Q: The target is a eukaryotic RNA helicase: MAGTSERQRSGMASDEKLGRVTSDGLEPITSFDEMGLKDDVLRGIYQYGYEKPSAIQQRAVRSIIGGHDVIAQAQSGTGKTSMIALSVCHLVDTSYRDVQALILCPTRELAAQTEKLILGVGNFINIQVHACVGGKSVGEDIRKLEHGVHVVCGTPGRVFDMIKRRTLRTRAMKLLVLDESDEMLSRGFKDQIYDVYRYLPPELQVCLVSATLAHETLEMTKKFMTDPVRIPAQREI

The starting binder is a nanobody: QVQLVESGGGLVQAGGSLRLSCAASGFTGRIKVMAWYRQAPGKEREWVAAIVGLDGVLKYADSVKGRFTISRDNAKNTVYLQMNSLKPEDTAVYYCYVFAGSSYWGQGTQVTVSA

Predicted complex (target, then binder):
């Protein structure tokens, strides 16, 4: 019963081409068809009305779905929420009713927007998503999480509360997204983000999305990430 | 050649303690995760404790928090799991795990906690 080597991340010969590169070395991928997305996710993208990837999607999605830790520097209105949504839909295996992706957001409104977008893009894979946000019924969160979902998005405090209650089970989580990280830190969510992180499995991919990379945000990347691919902000809406 | 060698398993009474060791050798790249997993009969392998990243963030599964302590000795390339207040539910094969570009597993060491 010796331990088993896990398969290399992709099974492709070119993992080094995708690995620890800076943003300046990444070639943009200008068609959703060329990103390596699952067919049913691609169908969901086009049904939702997307035609061409935004600049941030062209540069970041392949690294995210390839399993790399990613720092994506992006502002609102650049396609960052849809970048998150299509990547999450690709990485989640909907044959399991366990939470596999966790998206931390600074506001209830962003969490709800993200929930709706993932549901839309994931229509053909029957993805189940729940938004866990402060100021709403804890009982509804408990019911939804006990029924089983594939993705949780929410504010750090409510998410951590659900983890402590053992209602949000973390055993199958493989992706953490920190959306608007500079905003979450400015709202004082640092300790709650760290507390959440400490409950997550050790084989964890982290994607950080932030308009700015202030010192505290960079400290967080050093603690949570291993050799991340960095995608700087070079595109307008 | 990459090798992970576990030791320290055995039979212990409930409430007792054991210290597992895993000596890591043959790695040429940076070790990014050092962890312990366990697998009880009839159950899936589950993570127990880990040291993650450059700063060495410590992670614990909820079932062992407060009872188990993971640590490492960088001079010996060795990771330890101190297991205190052991319960029969902790009975499992314990596996050393390392991620350094790829995943590597030890052969496992049996821990048996008798009532």
């Amino acid at each position: 019963m010796a331990g088993t080597s896990e398969r290399q991340r992709s099974g492709m010969a070119s993992d080094e081409k995708l690995g620890r590169v800076t943003s300046d070395g990444l070639e943009p991928i200008t068609s959703f068809d060329e990103m390596g997305l699952k067919d049913d996710v691609l169908r969901g993208i086009y049904q939702y009305g997307y035609e061409k990837p935004s600049a941030i999607q062209q540069r970041a999605v392949r690294s995210i779905i390839g399993g790399h830790d990613v720092i994506a520097q992006a502002q609102s209105g650049t396609g960052k929420t849809s970048m998150i949504a299509l990547s999450v839909c690709h990485l989640v295996d909907t044959s399991y009713r366990d939470v596999q992706a966790l998206i931390l957001c600074p506001t209830r409104e962003l969490a709800a927007q993200t929930e709706k977008l993932i549901l839309g893009v994931g229509n053909f894979i029957n993805i189940q998503v729940h938004a866990c946000v402060g100021g709403k019924s804890v009982g509804e969160d408990i019911r939804k999480l006990e029924h089983g979902v594939h993705v949780v998005c929410g504010t750090p405090g409510r998410v951590f509360d659900m983890i402590k209650r053992r209602t949000l089970r973390t055993r199958a989580m493989k992706l953490l997204v920190l959306d608007e990280s500079d905003e979450m830190l400015s709202r004082g969510f640092k300790d709650q983000i760290y507390d959440v992180y400490r409950y997550l499995p050790p084989e964890l991919q982290v994607c950080l999305v932030s308009a700015t990379l202030a010192h505290e945000t960079l400290e967080m990347t050093k603690k949570f990430m291993t050799d991340p691919v960095r995608i700087p902000a070079q595109r307008e809406i | 050649q990459v090798q992970l060698v576990e030791s320290g398993g055995g039979l212990v009474q409930a409430g007792g303690s054991l210290r597992l060791s895993c000596a890591a050798s043959g790695f040429t790249g940076r070790i990014k995760v050092m962890a312990w997993y366990r697998q009880a009969p009839g159950k899936e392998r589950e993570w127990v404790a880990a040291i993650v990243g450059l700063d060495g963030v410590l992670k614990y599964a909820d079932s062992v928090k407060g009872r188990f302590t993971i640590s490492r000795d960088n001079a010996k390339n060795t990771v330890y799991l101190q297991m205190n207040s052991l319960k029969p539910e902790d009975t499992a094969v314990y596996y050393c795990y390392v991620f350094a570009g790829s995943s590597y597993w030890g052969q496992g060491t049996q821990v048996t906690v008798s009532a």

How does it sit?

A: Numbered sequentially along each chain, binder Tyr37, Trp47, Ala50 and Val52 gather around Pro202 in a target loop. In CDR2, Val57 and Lys59 rest against the target helix bearing Tyr197. Salt bridges join binder Lys32, Asp55 and Asp62 to target Asp227, Lys223 and Arg166, respectively. All structures and effects here come from comparing computed models, not from measurement.

Q: What happens with D55I and K59L together?

A: Predicted binding is greatly reduced. These CDR2 replacements remove Asp55's salt bridge and the Lys59 amine that hydrogen-bonds to the backbone of target Leu200 and Pro201. Hydrocarbon side chains can supply neither interaction, but the variant cannot be placed reliably, and the two effects cannot be separated.

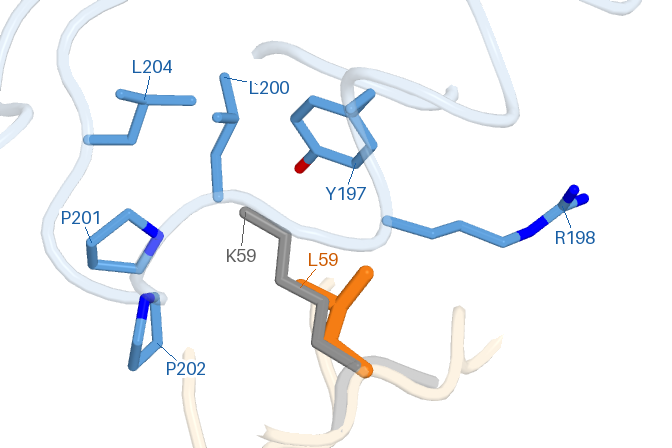
K59L laid onto the earlier pose near target Tyr197, Leu200 and Pro201, with the old side chain gray, the new one orange and target residues blue. Only one of the repeated predictions is pictured each time, with dashes for its possible hydrogen bonds; a bond that most other predictions lack is treated as absent in the text.

Q: And S103R, in CDR3?

A: Predicted binding is essentially unchanged. Serine only grazes the target, whereas arginine forms a salt bridge with target Glu203. The added contact brings no clear gain, so the starting design remains the incumbent, the best so far.

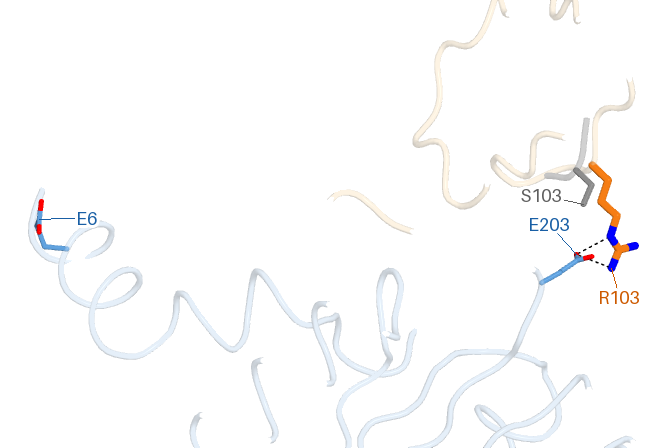
S103R beside target Glu6 and Glu203.

Q: What about D55I with S103Q?

A: This pair is predicted to weaken binding. Isoleucine cannot keep the salt bridge to target Lys223, a plausible cost, but without a dependable pose glutamine's part is unknown.

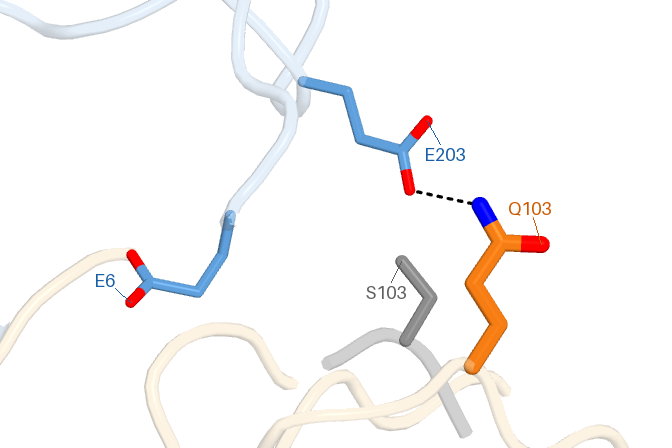
S103Q near target Glu6 and Glu203.

Q: What does V57F do?

A: It is predicted to strengthen binding. Valine touches only target Tyr197; phenylalanine also reaches Tyr194 and Arg198 as the pose shifts. The broad ring probably covers this helical surface better. V57F is carried forward.

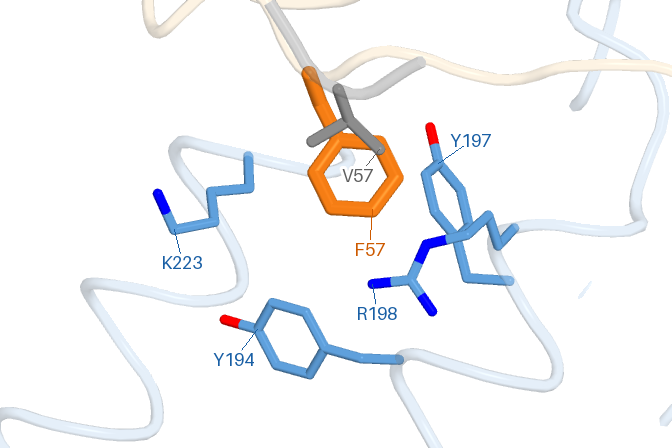
V57F with target Tyr194, Tyr197 and Arg198.

Q: From there, D55E and F57L?

A: Predicted binding is reduced. Glutamate preserves the salt bridge to target Lys223, while leucine, in a shifted pose, keeps target Tyr197 but loses Tyr194 and Arg198. The missing ring is the likelier cause, though this step does not isolate it.

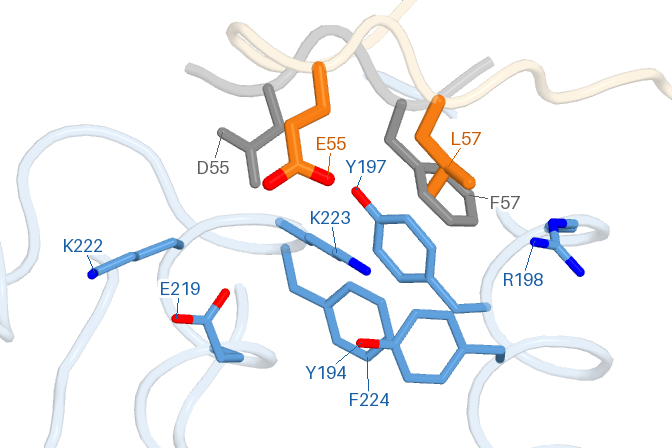
F57L and D55E near target Tyr194, Tyr197, Arg198 and Lys223.

Q: How does F57K fare?

A: The replacement is predicted to weaken binding. Lysine leaves the tyrosine patch for target Lys223 and the backbone of Lys222. The binder shifts, gaining some contacts but losing the salt bridges of its Asp55 and Asp62. A flexible, charged chain seems a poor substitute for the ring.

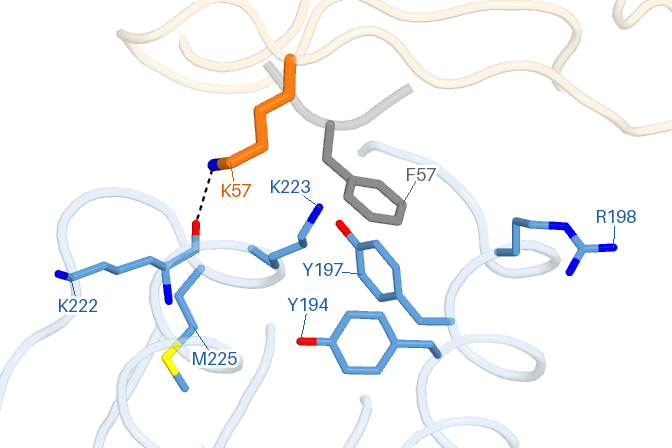
F57K with target Tyr197, Lys222 and Lys223.

Q: And F57H?

A: Against the incumbent, predicted binding is reduced. Histidine hydrogen-bonds to target Tyr197 and the Lys223 backbone but gives up Tyr194 and Arg198. The pose moves, and binder Lys65 loses its bond to target Tyr199. The new polar contacts apparently do not repay the lost packing.

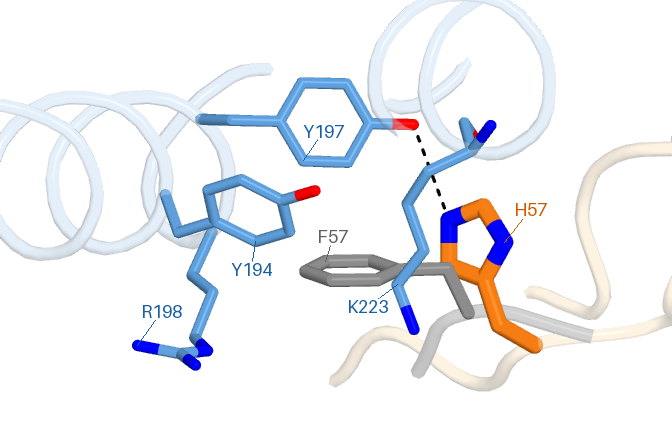
F57H among target Tyr194, Tyr197, Arg198 and Lys223.

Q: What comes of K59R?

A: Predicted binding is sharply reduced, and no trustworthy pose emerges. Arginine keeps the positive charge, so its bulkier tip may simply not fit where lysine meets the backbone of target Leu200 and Pro201.

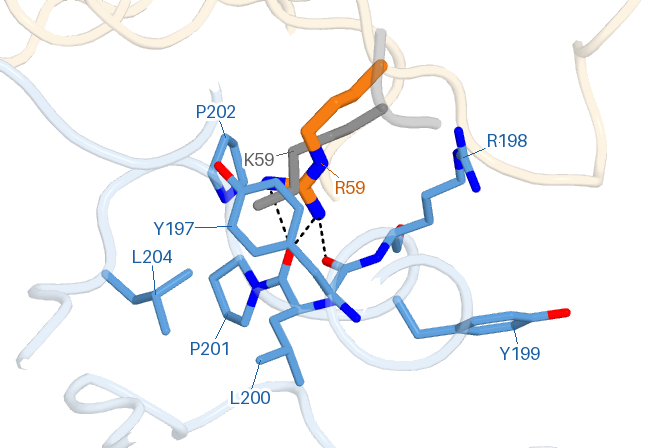
K59R near target Tyr197, Arg198, Leu200 and Pro201.

Q: What about R30P in CDR1 with L54E in CDR2?

A: Together they are predicted to strengthen binding greatly. Neither original residue holds a steady contact. Now binder Pro30 lies against target Thr226, while Glu54 pairs backbone to backbone with target Lys222 and Met225 and hydrogen-bonds to the Asp227 backbone. In the shifted pose, binder Lys32 gains a salt bridge to target Asp69 and a bond to the Leu204 backbone, though a few contacts elsewhere lapse.

The loops may be settling into a better fit, since backbone pairing does not itself require glutamate. Neither replacement can take sole credit, and both join the incumbent.

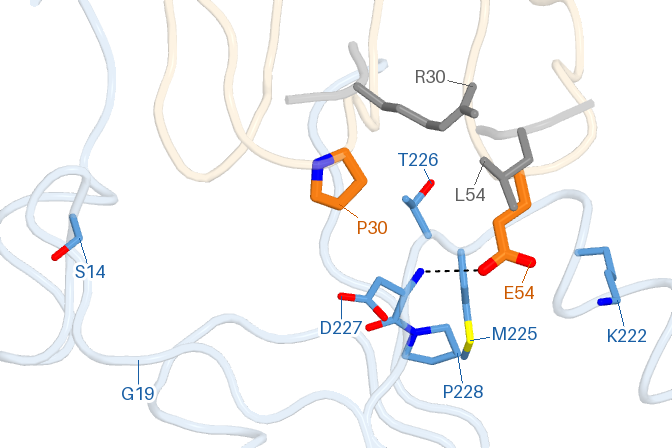
L54E and R30P with target Lys222, Met225, Thr226 and Asp227.

Q: What does G29S do?

A: It leaves predicted binding about the same. Neither residue at this CDR1 position engages the target steadily, and the loss of some packing by binder Pro30 and Ala35 has little apparent effect. Glycine stays.

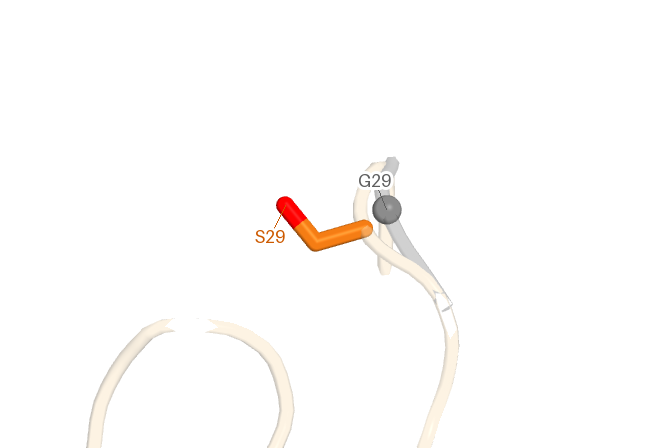
G29S, with no target residue close enough to draw.

Q: And F99I, in CDR3?

A: Predicted binding is effectively unchanged. Isoleucine leans on target Glu203 as phenylalanine does, suggesting that the ring is dispensable here. The incumbent stands.

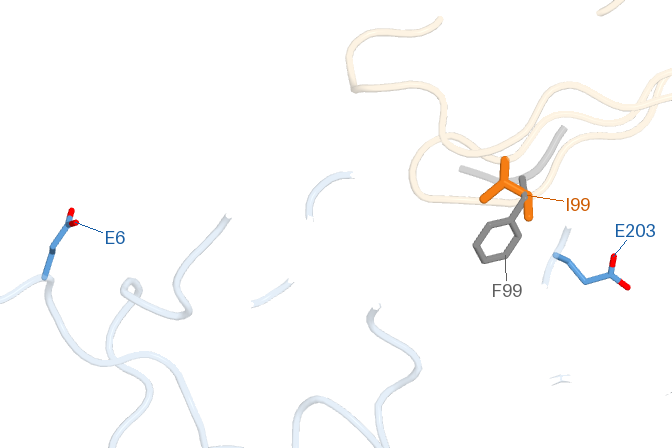
F99I beside target Glu6 and Glu203.

Q: How about F57N?

A: This step is predicted to weaken binding severely. The incumbent's Phe57 spans target Tyr194, Tyr197, Arg198 and Lys223; asparagine retains only Lys223, and binder Asp55 loses its salt bridge. A small amide probably leaves the patch uncovered.

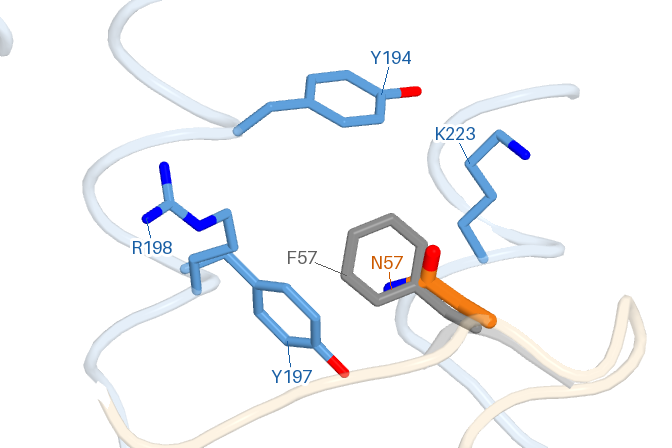
F57N with target Tyr194, Tyr197, Arg198 and Lys223.

Q: What happens with F99K?

A: Predicted binding is improved. Lysine keeps the packing against target Glu203 and adds a hydrogen bond to its backbone. Binder Tyr37 also gains a bond to Glu203, but it does so with F99I too, so lysine's own bond, perhaps helped by its charge, is the likelier explanation. F99K is kept.

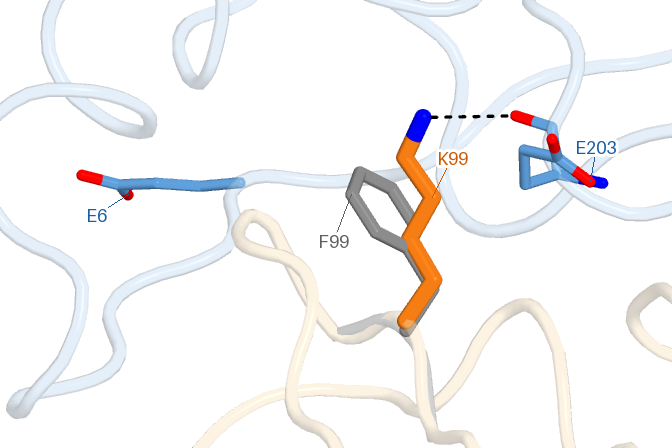
F99K near target Glu6 and Glu203.

Q: And K59A?

A: Predicted binding is greatly reduced, with no reliable placement of the binder. In the incumbent, Lys59 lies along target Tyr197 and Arg198 and bonds to the backbone of Tyr197 and Leu200. Alanine lacks both the reach and the amine, which probably explains the loss.

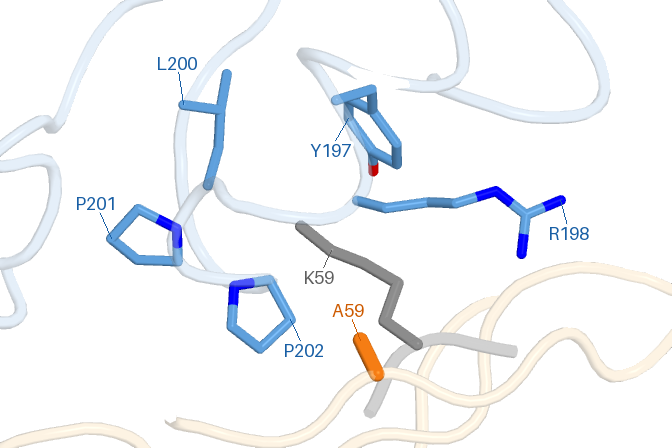
K59A with target Tyr197, Arg198 and Leu200.

Q: What does A50G do?

A: It is predicted to weaken binding, so alanine stays. Without its methyl group, this CDR2 position hardly reaches target Pro202. Other contacts rearrange, and binder Glu54 loses its backbone bond to target Met225. A small cavity or a looser backbone could be responsible.

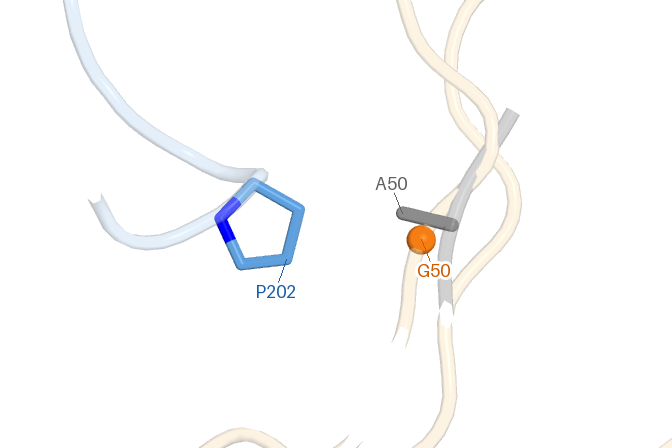
A50G beside target Pro202.

Q: Which design is best overall?

A: The one carrying R30P, L54E, V57F and F99K: QVQLVESGGGLVQAGGSLRLSCAASGFTGPIKVMAWYRQAPGKEREWVAAIVGEDGFLKYADSVKGRFTISRDNAKNTVYLQMNSLKPEDTAVYYCYVKAGSSYWGQGTQVTVSA

Its predicted binding is greatly improved over the start, and its interface is modelled with confidence.

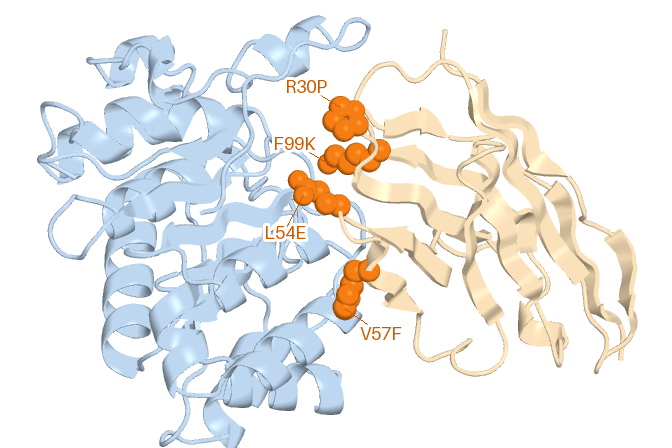
The final complex, with the target pale blue, the binder pale orange and side chains that differ from the start as orange spheres.

Q: What does this target want from a binder?

A: The predictions favor a large, nonpolar aromatic ring at binder position 57, covering target Tyr194, Tyr197 and Arg198. They favor lysines at 59 and 99, donating hydrogen bonds to the target backbone, and snug packing around target Pro202, including binder Ala50's methyl. Binder Pro30 and Glu54 are favored as a pair near target Thr226. An acidic residue at 55 complements target Lys223, although no step isolates its value.

They argue against polar or charged substitutes at 57, glycine at 50, and replacing Lys59, even with arginine. An extra salt bridge, as from binder position 103, need not improve predicted binding.